Client: This site on a Xenopus laevis interleukin mixes negatively charged glutamates with greasy side chains. How does a minibinder cover such a surface without stranding charges away from water?

The target sequence: MCNLMGQLLKLYYFWIKRICLFLAYNYTVVQMVTTSEEHRLYAIKDNIDYIKKIYVQLNRANYQNSPIMLYTAGQNITDACYKAVLHCYYLEMKTIVEELIVLKAKDTGEQKLLHLEENLNISPTFTQWGDCARCEQFEERTFTVFIKAFEEFIKMLNVKEYNYQDGP

The starting binder: MRRREFRREKRELALRLYALMIRRFGSDPEKYREARRLIRRFSHSGDKKDYKEDLEEVKDFFRRN

Backbone model:
């Protein structure tokens, strides 16, 4: 009876140890991935929100009679074209900043655009459209609709990037 | 020509074209929209061949209008 209880305690501790190691491993992996992606996504959102704030202030003053329209991708984007669509969203943000510069805004958001380029991993020489739609083939939408679509596209890319790393 | 210099020259030219668009077409919504479309296409181009073609289209539009 005492020997049987000692055996059961050893099995109990063995299982507890396995569970703890498994949970510690999974916690470490999730924390590492979550922290890195959270920092990147927060930075992207901060970049977009900063430029959005500047644009809303300036648009109210300068574009009341001719609102700026922006090429906005549809919902059904193939995996082969997500980089092309991402470039289009970035290029429209770049256009916003360029127009702010021309209108002599005190803060044009240039630094935030540079950070956005970096955080999105935009290639400055992207030319890989292939069979993908060019930016001007998308419907133009108001700034509010464009920004919402861009933010949702970023969330979608985060999911795809995770699934892409898991393999075929 | 280095790619960094090329990008900088293209950006500077795009800024000048946007300024001209605003000055000349600020009160003409249809021409403003068309000029803006052509300048964005030029600004979005990624290589030197497309750059020259897109720039000529912008120049032709400004000559006509």
């Amino acid at each position: 009876m005492c020997n049987l209880m000692g055996q059961l305690l050893k099995l109990y501790y063995f299982w507890i140890k396995r569970i703890c190691l498994f949970l510690a491993y999974n916690y470490t992996v999730v924390q590492m991935v979550t922290t890195s992606e959270e920092h990147r996504l927060y930075a992207i959102k901060d970049n977009i929100d900063y430029i959005k704030k500047i644009y809303v202030q300036l648009n109210r003053a300068n574009y009341q009679n001719s609102p700026i329209m922006l090429y906005t991708a549809g919902q059904n984007i193939t995996d082969a074209c997500y980089k092309a669509v991402l470039h289009c969203y970035y290029l429209e943000m770049k256009t916003i900043v360029e127009e702010l510069i021309v209108l002599k805004a005190k803060d044009t958001g240039e630094q935030k655009l540079l950070h956005l380029e970096e955080n999105l991993n935009i290639s400055p020489t992207f030319t890989q459209w292939g069979d993908c739609a060019r930016c001007e083939q998308f419907e133009e939408r108001t700034f509010t609709v464009f920004i919402k679509a861009f933010e949702e596209f970023i969330k979608m890319l985060n999911v795809k990037e995770y699934n892409y790393q898991d393999g075929p | 020509m280095r790619r960094r210099e090329f990008r900088r020259e293209k950006r500077e030219l795009a800024l000048r074209l946007y300024a001209l668009m605003i000055r000349r077409f600020g009160s003409d919504p249809e021409k403003y929209r068309e000029a803006r479309r052509l300048i964005r296409r030029f600004s979005h181009s990624g290589d030197k061949k497309d750059y020259k073609e897109d720039l000529e289209e912008v120049k032709d539009f400004f000559r006509r209008n």

Consultant: It has to suit both chemistries at once. Every structure and effect we discuss comes from computation rather than experiment. The starting binder sets Leu15, Tyr18 and Ile22 from its first helix against the target's Glu98 to Leu103 stretch. From its second helix, Arg36, Arg40 and Arg41 form salt bridges with target glutamates.

Client: As a first step, is Arg33→Gln with Arg40→Lys a gain-of-affinity change?

Consultant: Yes, predicted affinity improves, and both mutations carry forward. Arg33 has no stable contact, whereas Gln33 rests against target Met69. Lys40 keeps the salt bridge to target Glu92 and gives up the one to Glu140, which binder Arg37 takes over. Sharing out the glutamates may help, though neither mutation is tested alone.

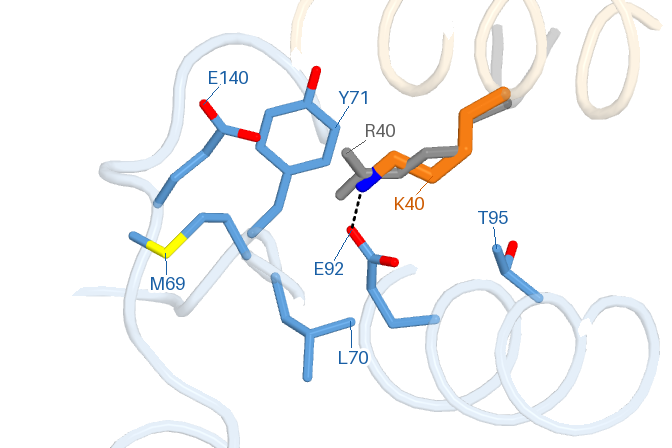
Arg40→Lys near target Tyr71, Glu92 and Glu140, with the old side chain gray, the new one orange and target residues blue. Dashes in these pictures mark polar contacts in a single prediction; the text follows the consensus of the predictions, so the two can differ.

Client: How does Gln33→His with Arg37→Phe alter recognition of the target?

Consultant: Predicted recognition worsens sharply, with no reliable binding arrangement. Phenylalanine cannot replace Arg37's salt bridge to target Glu140, a plausible cause.

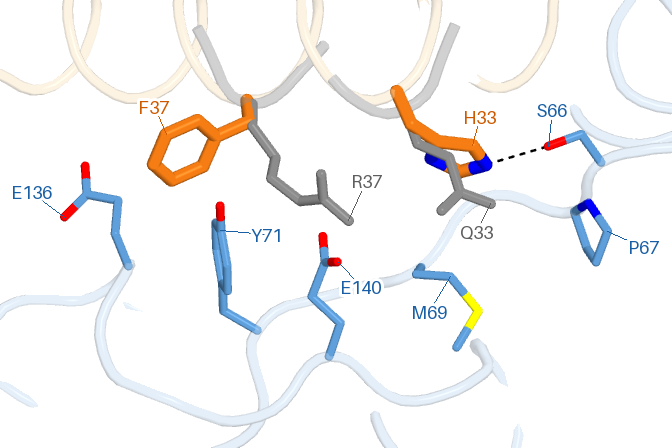
Gln33→His and Arg37→Phe near target Met69 and Glu140.

Client: Would swapping the best design so far for the Arg7→Tyr, Arg36→Tyr variant improve our hit?

Consultant: No, a large predicted setback. Position 7 only grazes target Thr125 either way. Tyr36 still lies against target Ile68 but loses arginine's salt bridge to Glu99 and hydrogen bond to the Met69 backbone, probably the greater cost.

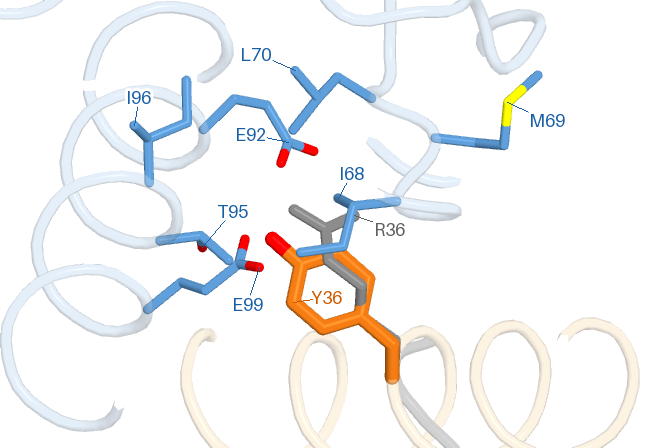
Arg36→Tyr near target Ile68, Met69 and Glu99.

Client: Does Arg36→His with Lys40→Arg gain affinity?

Consultant: No, predicted affinity falls steeply. The shorter, mostly neutral His36 keeps only its contact with target Ile68. Arg40 regains target Glu140, but binder Arg37 stops packing there, so the restored bridge may add little.

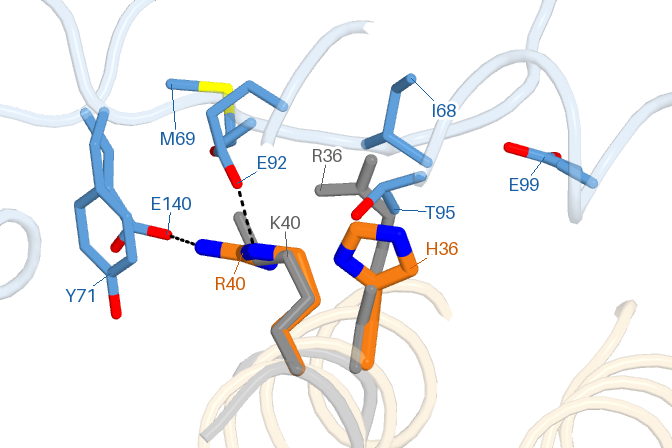
Lys40→Arg and Arg36→His near target Ile68, Glu92, Glu99 and Glu140.

Client: What do Leu15→Ala and Arg36→Glu do to recognition?

Consultant: It is predicted to be much worse, and the binder cannot be placed with confidence. Alanine shrinks a side chain that covers target Glu98 and Val102, while Glu36 would put a negative charge beside target Glu99. Either could hurt.

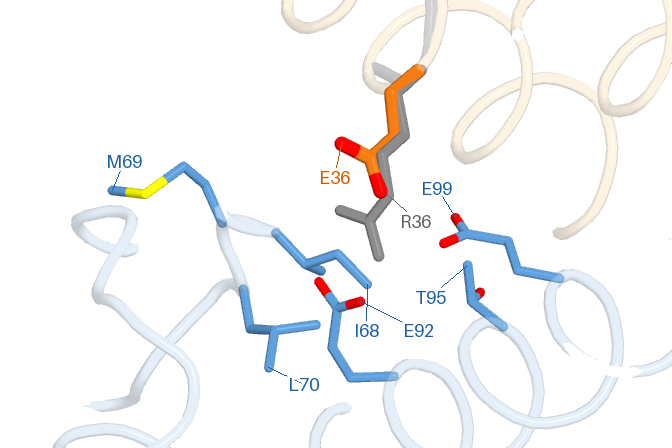
Arg36→Glu, laid onto the earlier design's pose, near target Ile68 and Glu99.

Client: Would Tyr18→Glu with Ala19→Val improve our hit?

Consultant: No, the prediction is a major setback, with no dependable complex. Tyr18 leans on target Thr95 and Glu98, where another acid would probably be repelled. Valine may also crowd target Val102, which Ala19 just brushes.

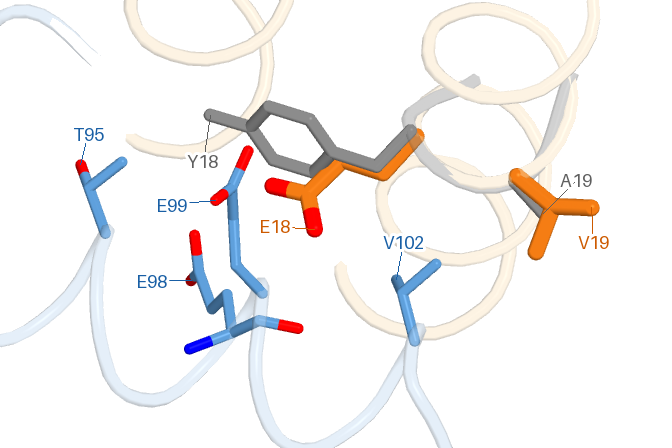
Tyr18→Glu and Ala19→Val near target Thr95, Glu98 and Val102.

Client: Is Gln33→Val with Arg37→Tyr a gain in affinity?

Consultant: No, expected affinity drops greatly, and the placement is uncertain. Gln33's contact with target Met69 is at stake, and again an uncharged ring replaces the arginine paired with target Glu140.

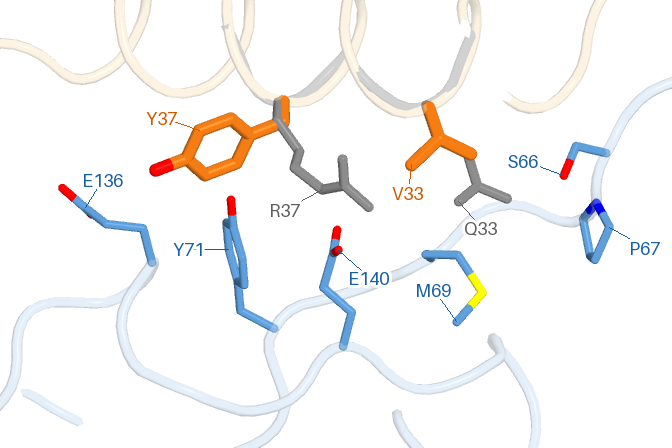
Gln33→Val and Arg37→Tyr, laid onto the earlier design's pose, near target Met69 and Glu140.

Client: How do Ala19→Ile and Ser43→Arg affect recognition?

Consultant: Modelled recognition deteriorates badly, leaving no convincing pose. The small originals only skim target Val102 and Glu98, respectively. Added bulk may not fit, but those faint contacts cannot say where.

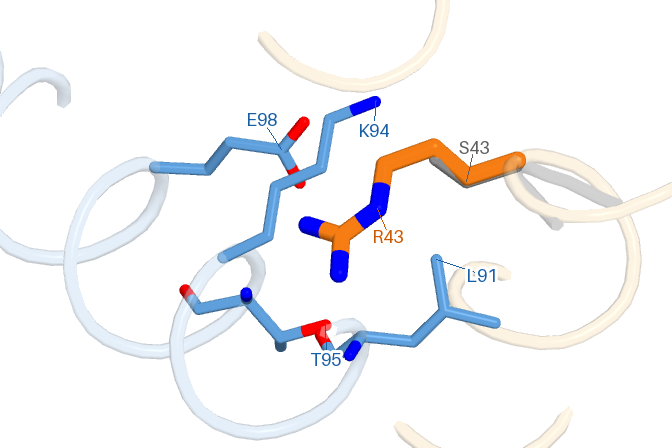
Ser43→Arg, laid onto the earlier design's pose, near target Lys94 and Glu98.

Client: Would Gly26→Leu with Pro29→His give us a better hit?

Consultant: No, it is predicted to be far poorer, with no trustworthy docking. Gly26 lies in the binder's loop near target Asn65, and Pro29 meets target Ser66. Glycine and proline often shape turns and helix starts, so the binder's own geometry may suffer.

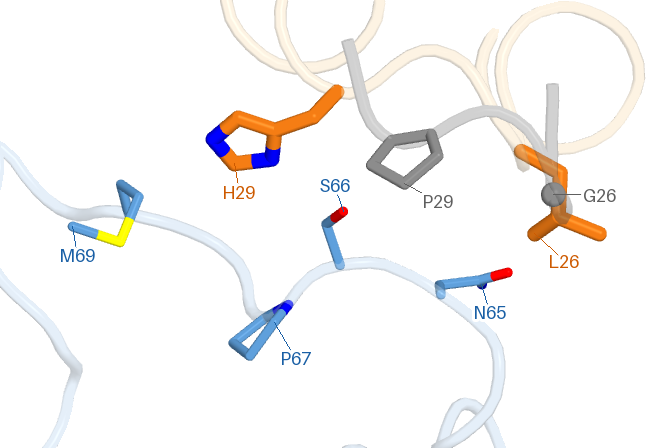
Pro29→His and Gly26→Leu near target Asn65 and Ser66.

Client: Do Tyr18→Lys and Arg36→Lys raise affinity?

Consultant: No, computed affinity is much lower, and no clear binding mode emerges. Lysine lacks the ring Tyr18 lays on target Thr95 and Glu98, and the branched tip that suits Arg36 to both target Glu99 and the Met69 backbone. Positive charge alone seems insufficient.

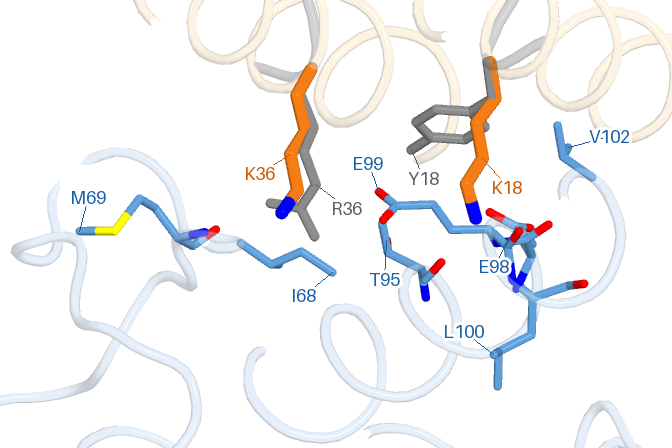
Arg36→Lys and Tyr18→Lys, laid onto the earlier design's pose, near target Met69, Glu98 and Glu99.

Client: How does recognition respond to Pro29→Tyr with Lys40→Asn?

Consultant: It worsens greatly in the prediction, which settles on no firm arrangement. Short, neutral asparagine is unlikely to match Lys40's reach across target Tyr71 and Thr95 to Glu92. A bulky tyrosine near target Ser66 may contribute.

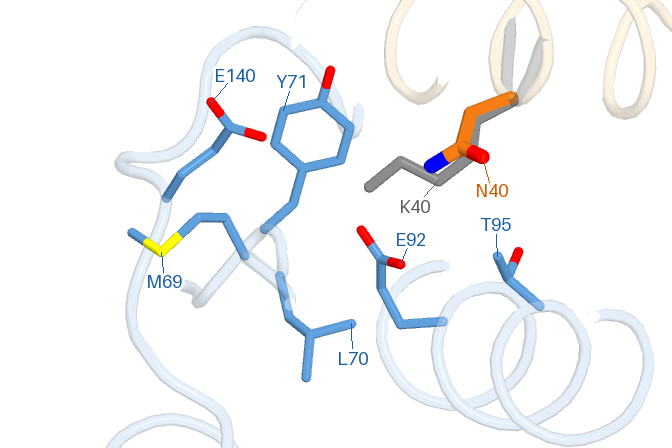
Lys40→Asn, laid onto the earlier design's pose, near target Tyr71, Glu92 and Thr95.

Client: Would Arg7→Ala with Leu15→Phe improve our hit?

Consultant: No, a large setback is predicted. Ala7 loses a marginal touch on target Thr125, while Phe15 keeps target Glu98 and Val102 and adds Ile101. These contacts do not explain the decline.

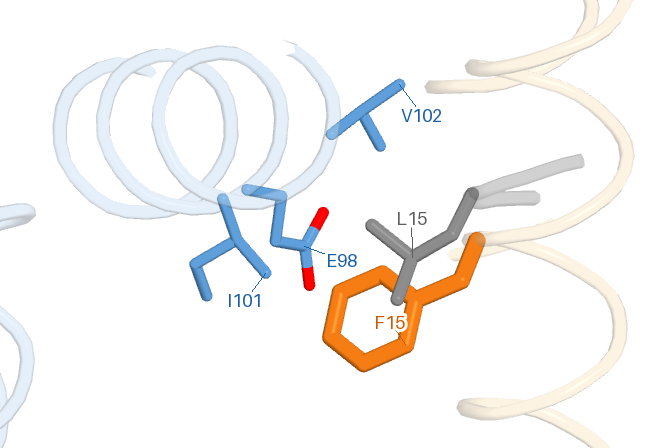
Leu15→Phe near target Glu98, Ile101 and Val102.

Client: Is Tyr18→Lys with Arg37→Asn a gain-of-affinity pair?

Consultant: No, predicted affinity is far weaker, without a credible pose. The mutations remove both the ring against target Thr95 and Glu98 and the charge facing Glu140, so their effects cannot be separated.

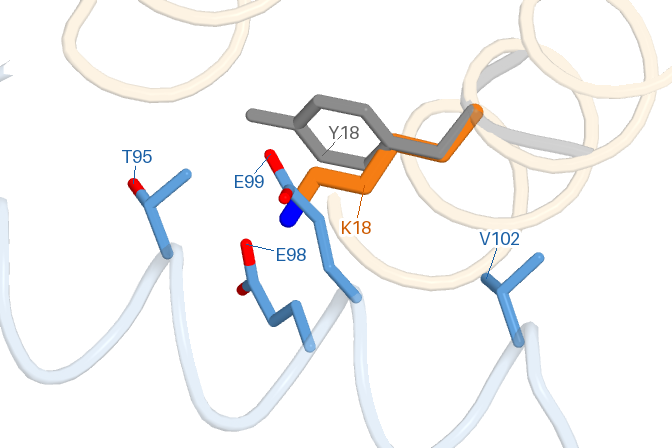
Tyr18→Lys, laid onto the earlier design's pose, near target Thr95 and Glu98.

Client: How does Tyr18→Leu with Ile22→Tyr alter recognition?

Consultant: Predicted recognition improves greatly, and both carry forward. Leu18 keeps target Glu98 and trades Thr95 for Glu99. Tyr22 keeps target Leu103, gives up Ile22's contact with Val102, and both packs against and hydrogen-bonds to Glu99. Position 18 apparently needs no ring, and nonpolar packing beside a well-placed hydroxyl may suit this mixed patch.

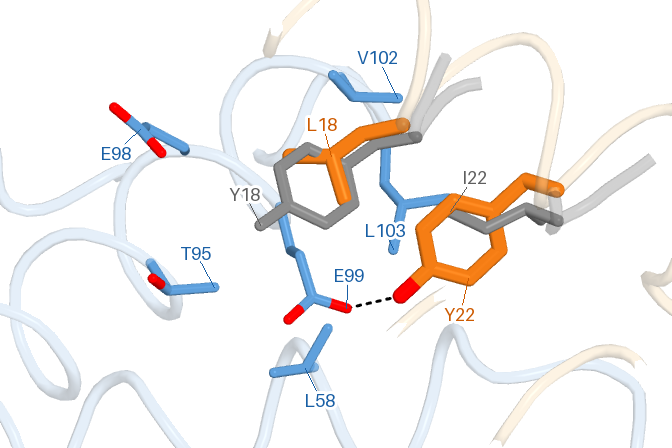
Ile22→Tyr and Tyr18→Leu near target Glu98, Glu99, Val102 and Leu103.

Client: Would Arg37→Lys with Ser43→Tyr improve on the best design so far?

Consultant: No, it is a big predicted step backward. Tyr43 gains contact with target Lys94 and a hydrogen bond to Glu98, but Lys37 loses the salt bridge to Glu140. Arginine's reach may matter as well as its charge.

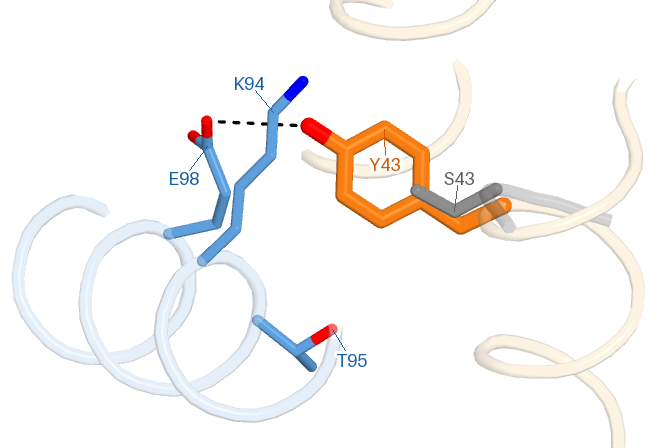
Ser43→Tyr near target Lys94, Thr95 and Glu98.

Client: Does Ala19→Thr with Arg37→Glu increase affinity?

Consultant: No, expected affinity declines steeply, and the binder's position is unresolved. Glu37 would face the like-charged target Glu140, and threonine adds another branched side chain near target Val102.

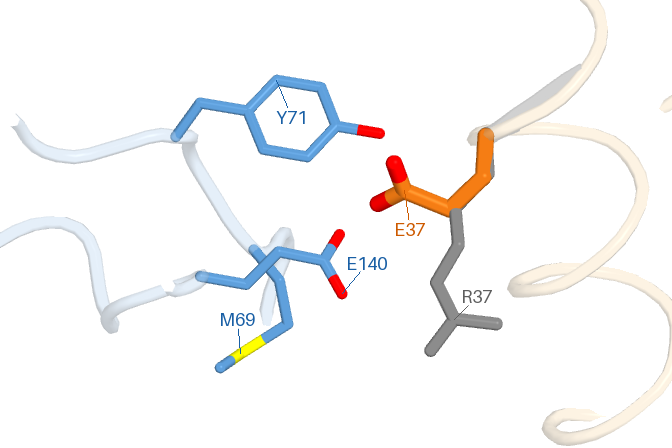
Arg37→Glu, laid onto the earlier design's pose, near target Tyr71 and Glu140.

Client: What happens to recognition with Tyr32→Leu and His44→Trp?

Consultant: It improves in the prediction, so both are kept. Leu32 has no lasting contact, giving up tyrosine's hydrogen bonds to target Asn62 and Glu99. Trp44 loses histidine's bond to the target Leu91 backbone but keeps the one to Thr95, and spreads over Tyr71, Leu91, Glu92 and Cys135. That broader coverage probably outweighs the losses.

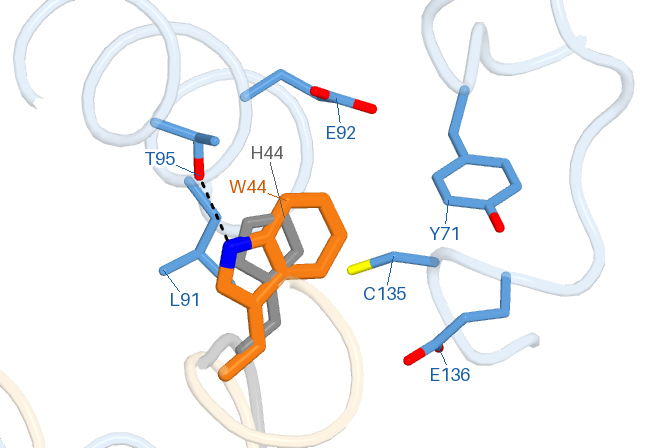
His44→Trp near target Tyr71, Leu91, Glu92, Thr95 and Cys135.

Client: Would the Met21→Asn, Gln33→Val variant improve our hit?

Consultant: No, a lateral change is predicted, and it is not kept. Asn21 loses a slight touch on target Glu99. Val33 forfeits hydrogen bonds to target Glu140 and the Met69 backbone, though binder Lys40 picks up the latter. This tolerance suggests that Arg37→Tyr was the likelier problem in the earlier Val33 variant.

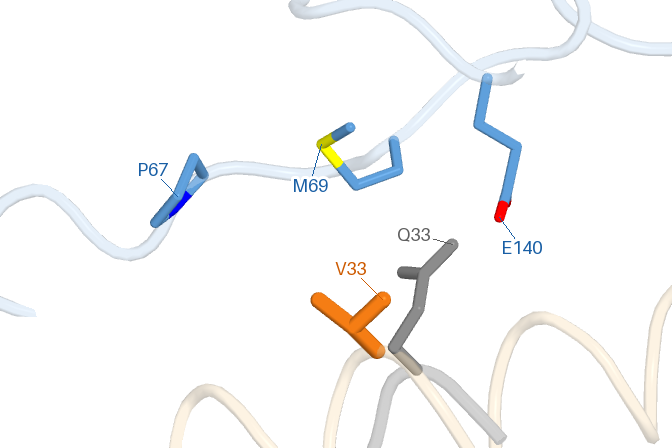
Gln33→Val near target Pro67, Met69 and Glu140.

Client: Is Pro29→Val with Ser43→Lys a gain-of-affinity change?

Consultant: No, predicted affinity is about the same, and neither is adopted. Val29 loses a faint contact with target Ser66. Lys43 meets target Thr95 and forms a salt bridge with Glu98, but binder Gln33 lets go of Met69 and Glu140, perhaps cancelling the benefit.

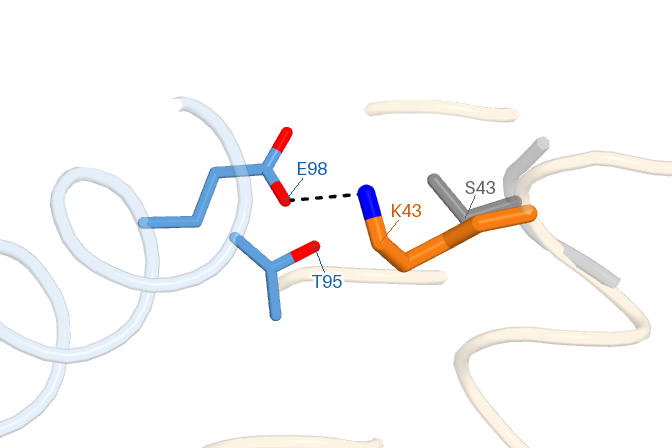
Ser43→Lys near target Thr95 and Glu98.

Client: Which design comes out best overall?

Consultant: The one combining Tyr18→Leu, Ile22→Tyr, Tyr32→Leu, Arg33→Gln, Arg40→Lys and His44→Trp. It is predicted to bind far better than the start, with a confidently modelled interface.

Its sequence: MRRREFRREKRELALRLLALMYRRFGSDPEKLQEARRLIKRFSWSGDKKDYKEDLEEVKDFFRRN

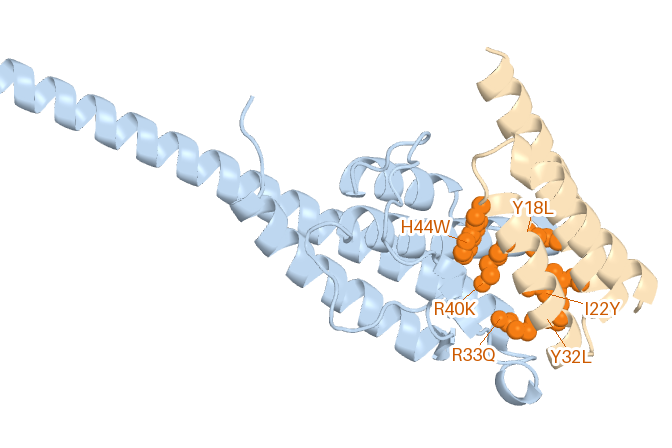
The whole final complex, with the target pale blue, the binder pale orange and side chains that differ from the start as orange spheres.

Client: So what does this target want from a binder?

Consultant: The predictions favor positive side chains matched to particular glutamates, flanked by close packing. On the binder's second helix, that means Arg36 for target Glu99, Arg37 for Glu140 and Lys40 for Glu92, with the broad ring of Trp44 over Tyr71, Leu91 and Cys135. On the first helix, they favor nonpolar Leu15 and Leu18 and a small Ala19 around target Val102, with Tyr22 hydrogen-bonding to Glu99 and Arg11 pairing with Glu98. Binder positions 21 and 33 look more forgiving.

They argue against replacing Arg36 or Arg37, even with lysine, putting a charge at position 18, enlarging Ala19, or adding contacts at the expense of those salt bridges. Because the mutations all come in pairs, each of these preferences remains an inference.